# Designing a minibinder for a bacterial 3-hydroxyacyl-[acyl-carrier-protein] dehydratase

Target sequence: MTDNSFNPYASLPLQLDDIKKLLPHREPFLFVDVIEQLTEEYVSGYRDIREDEYFFKGHFPGNPVMPGVLMVEALAQTLGVMVLSTATHRGKIGFFASIDKVKFRGIVRPGSRIHLEAKKVKERKSFFSGTGKVTVDGKVVCEAELMLATM

Starting minibinder: SQYGDVFNAFNEDPSEEVQLAGIRALARVLYERRGMTEEEAYDAIVELAKNWLDFFYPDSEEGEKIKKRRLKKLKKVIKKGVKEFYKEVKNQ

Computed backbone of the complex, before any changes:
Amino acid sequence: MTDNSFNPYASLPLQLDDIKKLLPHREPFLFVDVIEQLTEEYVSGYRDIREDEYFFKGHFPGNPVMPGVLMVEALAQTLGVMVLSTATHRGKIGFFASIDKVKFRGIVRPGSRIHLEAKKVKERKSFFSGTGKVTVDGKVVCEAELMLATM
Amino acid sequence: SQYGDVFNAFNEDPSEEVQLAGIRALARVLYERRGMTEEEAYDAIVELAKNWLDFFYPDSEEGEKIKKRRLKKLKKVIKKGVKEFYKEVKNQ
């Protein structure tokens, strides 16, 4: 439910219902639980990785590990919150344009809290680039460069 | 640059088939989420292509030359992909 009175910058921390006002993603493909910090250049939050996540069933039987591509998706959604929180881009369609320099530095297992950070690097018209970082217990487990577009 | 231009992420793949698949996917989103006509979807995707080029190329004389040349090529494949999508919609 999008209305003109919702101000994400004044509603921190954003809970799931707030995030859904900004992002179109829904379960089982929503990978941000809370947004803790939000400016026009920076965003942070977290997602609790539960024991019963659907992706552990196949990745891997007997050895559950969060797929790295889903860590990148979580970063993209986190960056998307920052981009779609601005008045100019609020309500537009967002999509991935590219992903570069992905590094997987650690394993994420059931029961972990992943901390999600993204920083804007460049914005010009409908295109945005940023860097993303995922940490668990203070240790970086994933980094990426991301480019998003809005229409 | 006149020599050695590299397709970027929007046009990175030299295969027209991959470009057309991406363009049809964009047209589908615009049709389903915004109710756009064929002409409206074409114009929106062309504007996206212009903005993508502006993101990577400066406003210098050389940069404008590269953007103009690349946009001309992109418009052809965008028109084809949008037309293919809307032909599919019309036939349903």

All the structures and binding effects described here are predicted by computation, and none has been measured.

## Around the target's F127 and M151

Design 1: what happens when the binder changes A to L at position 9, W to M at position 52 and D to W at position 59? A9 has no steady target contact, W52 rests on the target's F127, and D59 forms a salt bridge with its R124.

Result: The design ranks worse than the start, and the model cannot place it confidently. Losing the ring, the salt bridge or both may be responsible.

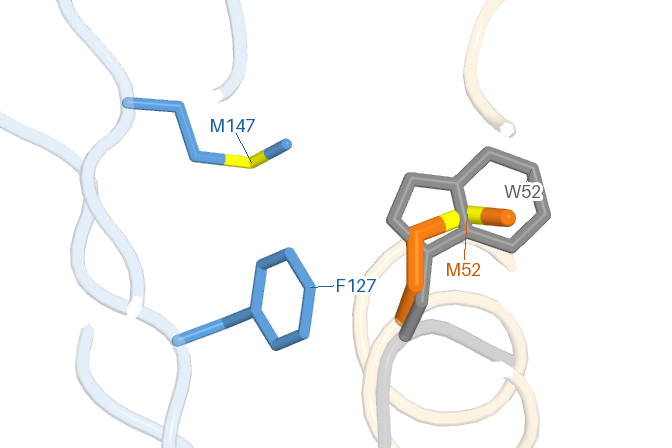
W to M at position 52 near the target's F127 and M147, with the old side chain gray, the new one orange and target residues blue. These views use one predicted model apiece and draw its polar contacts as dashes; the text counts only contacts that most of the models share.

Design 2: how does the binder take A to L at position 9 with F to E at position 55? Unlike the uninvolved A9, F55 lies against the target's K122, R124, F127 and M147, with a hydrogen bond to the K122 backbone.

Result: It ranks far worse, with no reliable binding position. A charged glutamate probably suits this partly greasy pocket poorly, though L9 may contribute.

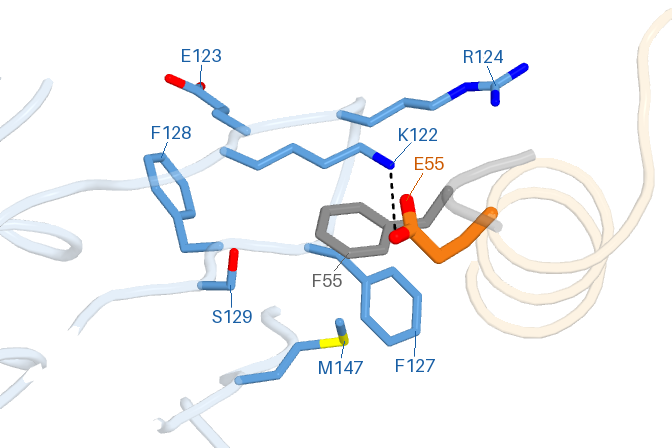
F to E at position 55 among the target's K122, R124, F127 and M147.

Design 3: what about L to A at position 30, R to F at position 34 and F to I at position 56? L30 touches the target's M151 and F56 its M147, while R34 leans on its I93 and hydrogen-bonds to its G91 backbone.

Result: The modelled interface deteriorates, and the pose is again uncertain. Two hydrophobic side chains shrink and a hydrogen-bond donor disappears, any of which could matter.

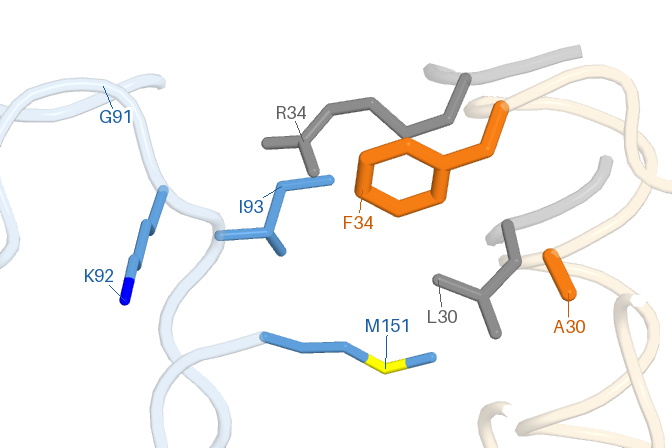
R to F at position 34 and L to A at position 30 near the target's G91, I93 and M151.

Design 4: what follows from Q to R at position 2 and W to Y at position 52? Q2 has no lasting contact, and W52 sits on the target's F127.

Result: This ranks better and becomes the best design so far. Y52 stays on the target's F127, R2 grazes its F96, and the binder's V6 now meets the target's A97 and F127. The smaller ring may let helix 1 settle closer, although neither change is tested alone.

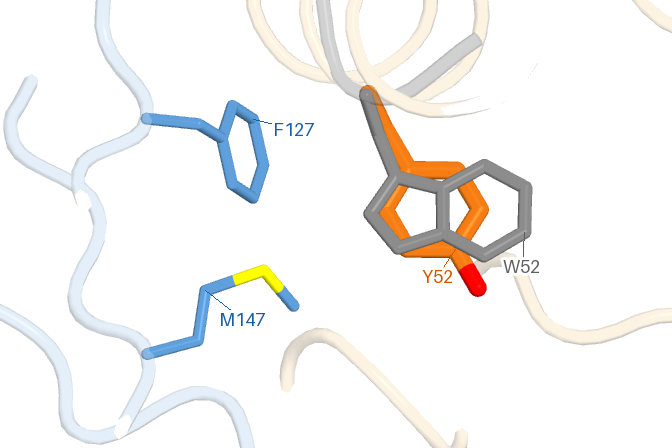
W to Y at position 52 beside the target's F127 and M147.

## The target's F95 to S98 strand and K125 loop

Design 5: what do F to D at position 7, L to I at position 26 and N to D at position 51 bring? F7 only brushes the target's A97, and L26 rests on its F95. N51 lies along its K125, S126 and F127, hydrogen-bonding to S126.

Result: The modelled interaction gets stronger, and all three changes stay. D7 makes a backbone-to-backbone hydrogen bond with the target's A97 and touches its S98. I26 additionally reaches the target's M151, and D51 adds a bond to its S126 backbone. The new hydrogen bonds plausibly help anchor the binder.

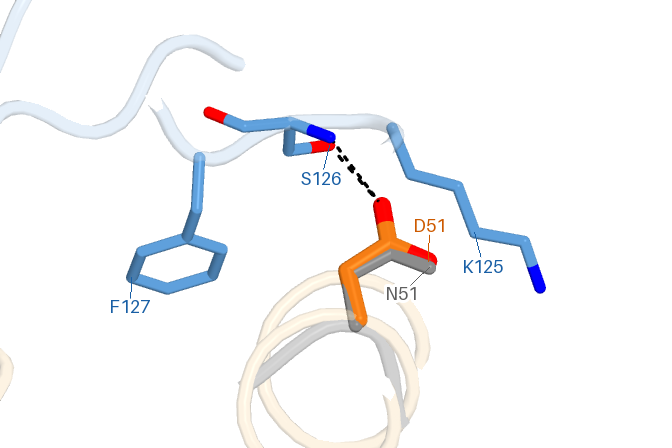
N to D at position 51 against the target's K125, S126 and F127.

Design 6: how do G to F at position 4, D to F at position 7 and D to E at position 54 fare? G4 skims the target's F96 and A97, and D7 bonds to A97. D54 has a backbone hydrogen bond to the target's R124 and a salt bridge with its K125.

Result: This is expected to be a weaker binder than design 5. Neither new ring makes much contact, and E54 moves its salt bridge to the target's R124. The backbone bonds at positions 7 and 54 are both gone, a likely cost.

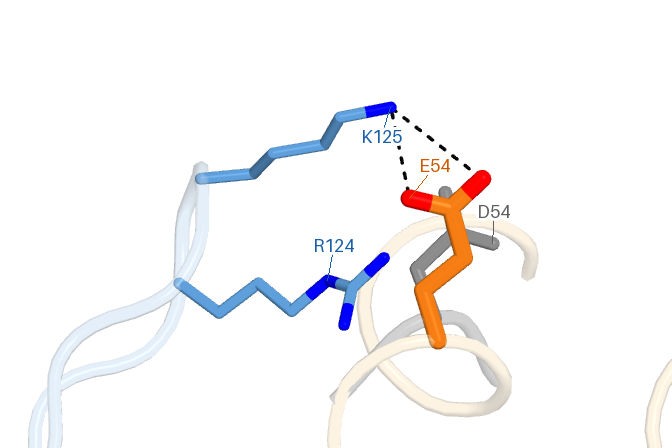
D to E at position 54 with the target's R124 and K125.

## The patch around the target's I93 and F95

Design 7: does anything shift with V to T at position 29 and S to D at position 60? V29 contacts the target's I93 and F95, while S60 has no steady partner.

Result: The ranking is about the same, so design 5 stays. T29 keeps both contacts, probably because threonine resembles valine in shape, and D60 stays clear of the target.

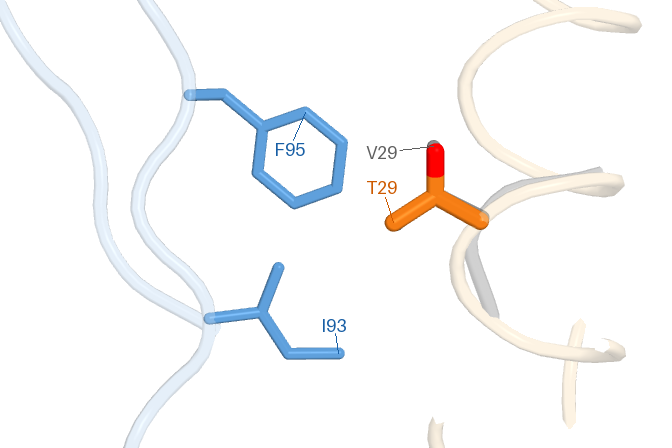
V to T at position 29 next to the target's I93 and F95.

Design 8: what comes of Y to F at position 3, I to P at position 26, R to K at position 33 and F to L at position 55? Y3 hydrogen-bonds to the target's E73 and touches its F96 and I99. I26 rests on the target's F95 and M151, R33 on its I93, and F55 spans its K122 to R124, F127 and M147.

Result: The modelled interface deteriorates sharply. L55 retains only the target's F127 and M147, the binder's F56 leaves M147, and F3 loses the hydrogen bond. P26 and K33 keep their partners. Leucine probably underfills the pocket, and proline may distort helix 2.

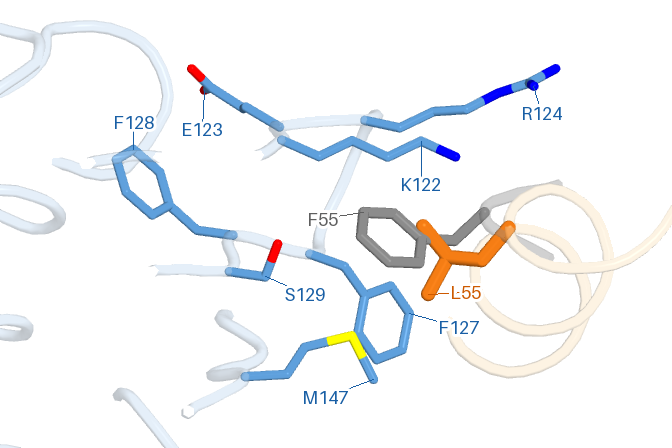
F to L at position 55 amid the target's K122, E123, R124, F127 and M147.

Design 9: what is the effect of D to K at position 13, V to T at position 29, L to V at position 30 and K to D at position 90? V29 touches the target's I93 and F95, and L30 its M151. D13 and K90 have no stable contact.

Result: It ranks better than design 5 and is carried forward. T29 keeps only the target's F95, V30 still meets its M151, and both swapped charges remain off the interface. The contacts do not explain the gain.

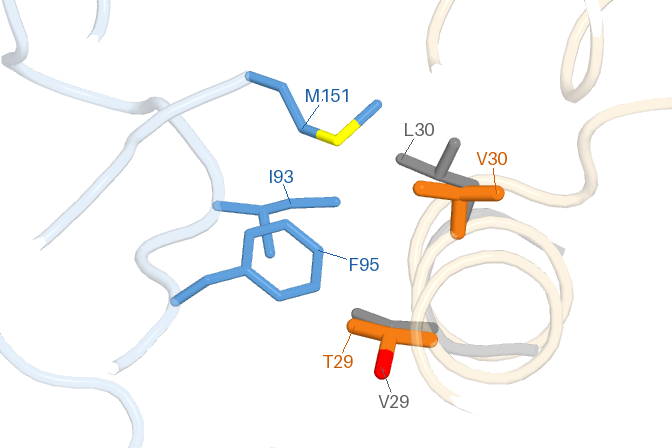
L to V at position 30 and V to T at position 29 by the target's I93, F95 and M151.

## From the target's M147 to its chain end

Design 10: where do G to A at position 4, Y to L at position 52 and F to Y at position 55 lead? G4 lightly touches the target's F96 and A97, Y52 lies on its F127, and F55 fills the pocket between its R124 and M147.

Result: The modelled interaction gets weaker than in design 9. Y55 gains a hydrogen bond to the target's S129 but stops touching its E123 and R124. L52 remains on the target's F127, and A4 makes little contact. The hydroxyl may displace the ring at 55, or leucine may cover less surface than tyrosine.

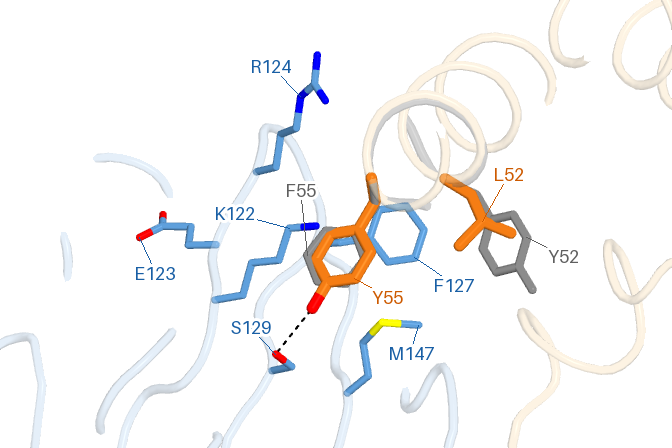
F to Y at position 55 and Y to L at position 52 near the target's R124, F127, S129 and M147.

Design 11: what happens with R to Y at position 34 and A to T at position 44? R34 bonds to the target's G91 backbone and leans on its I93, while A44 hardly reaches its M151.

Result: It ranks worse. Both new residues touch the target's M151, and Y34 keeps I93 while moving its hydrogen bond to the M151 backbone. As in design 3, a ring at 34 accompanies a decline, suggesting that arginine's reach to G91 matters.

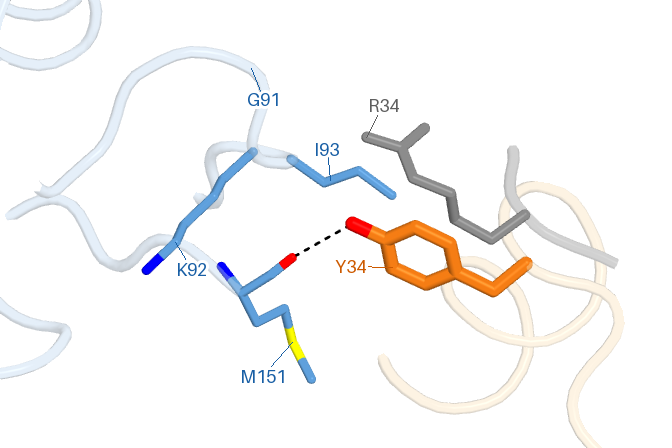
R to Y at position 34 among the target's G91, I93 and M151.

Design 12: how about Y to F at position 3, R to H at position 33, A to L at position 44 and L to S at position 48? Y3 bonds to the target's E73 and touches its F96 and I99. R33 contacts the target's P24 and I93, A44 grazes its M151, and L48 bridges its F127 and M151.

Result: The modelled interface is about as good as before, and design 9 stays. F3 loses the target's E73, H33 scarcely touches I93, and S48 keeps only M151. Meanwhile L44 settles on M151, and the binder's V6 and F10 gain the target's A149 and F127 respectively. Gains and losses may cancel.

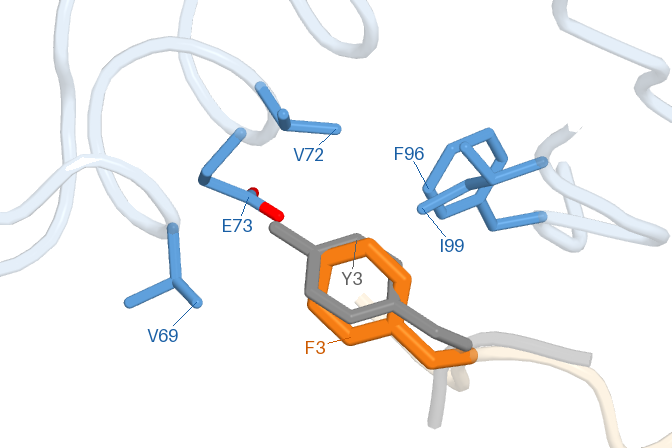
Y to F at position 3 near the target's E73, F96 and I99.

## The binder's periphery and helix 3

Design 13: what do P to Y at position 14, G to S at position 22 and S to D at position 60 do? None of the original residues contacts the target consistently.

Result: This is expected to be a stronger binder, and it becomes the best design so far. The new residues make no steady contact either, and the binder's Y3 slips off the target's F96 and I99. Contacts offer no explanation, though replacing glycine might steady helix 2.

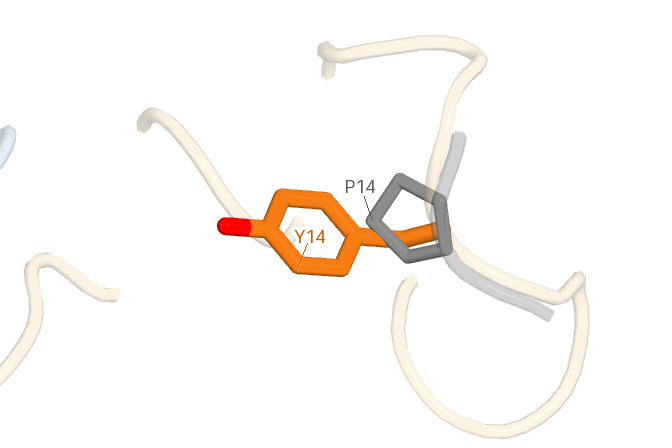
P to Y at position 14, with no target residue near enough to draw.

Design 14: how does the binder respond to A to P at position 44, D to E at position 51 and Y to S at position 52? A44 brushes the target's M151, D51 bonds to its S126 while touching K125 to F127, and Y52 covers F127.

Result: The modelled interaction gets much weaker than in design 13. P44 touches the target's M151, E51 keeps the hydrogen bonds but packs less against S126, and S52 still reaches F127. Proline may disrupt helix 3, and serine offers far less surface than a ring.

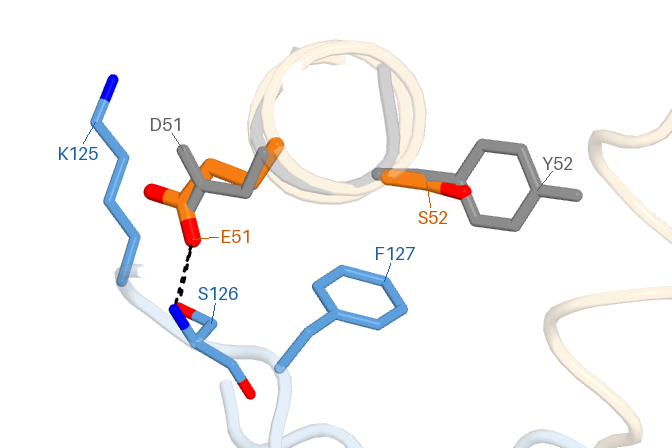
D to E at position 51 and Y to S at position 52 beside the target's K125, S126 and F127.

Design 15: what follows from D to Y at position 5, I to L at position 45, L to R at position 48 and F to W at position 56? D5 skims the target's F96 and A97, and I45 its M151. L48 lies on the target's F127 and M151, and F56 on its M147.

Result: It ranks far worse, despite new backbone bonds from the binder's Y5 and Y3 to the target's F96 and I99. R48 trades the target's F127 for a bond to S126, while L45 and W56 keep their partners. The binder's F55 loses the target's E123 and R124. Since serine was tolerated at 48, arginine's bulk or charge may be at fault, as may crowding by W56.

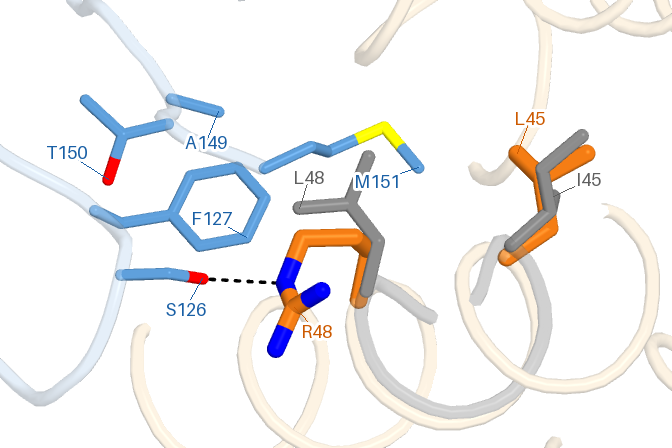
L to R at position 48 and I to L at position 45 near the target's S126, F127 and M151.

## What this target wants

The best overall is design 13, which combines the changes from designs 4, 5, 9 and 13. It ranks far better than the start and has a confidently predicted interface.

Final sequence: SRYGDVDNAFNEKYSEEVQLASIRAIARTVYERRGMTEEEAYDAIVELAKDYLDFFYPDDEEGEKIKKRRLKKLKKVIKKGVKEFYKEVDNQ

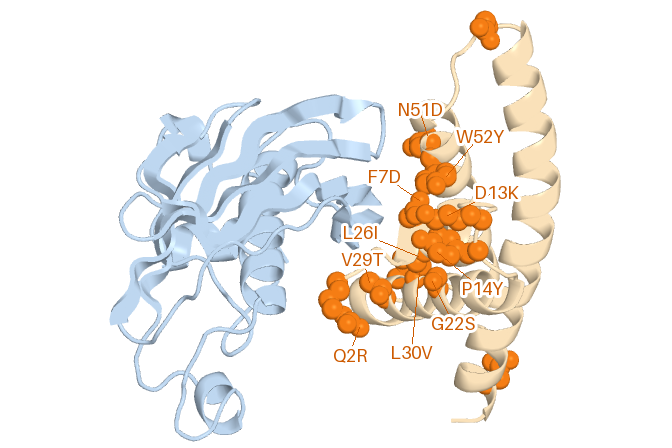
The final complex, with the target pale blue, the binder pale orange and side chains that differ from the start as orange spheres.

Because changes came in groups, these preferences are inferences. The predictions favor aromatic cover for the target's F127 and M147, supplied by the binder's Y52, F55 and F56. Every design that replaces F55 ranks worse. The binder's V6, I26, T29, V30 and L48 add small or medium, mostly nonpolar side chains across the target's F95, F127 and M151.

Around that core, the predictions favor aspartates: binder D7 at the target's A97, D51 at its S126, D54 at its K125 and D59 at its R124. The binder's R34 provides a long donor to the target's G91 backbone, with R33 alongside on I93.

They disfavor designs with proline inside helices 2 or 3, arginine at 48, a ring at 34, a non-aromatic residue at 52, or glutamate in place of D51 or D54.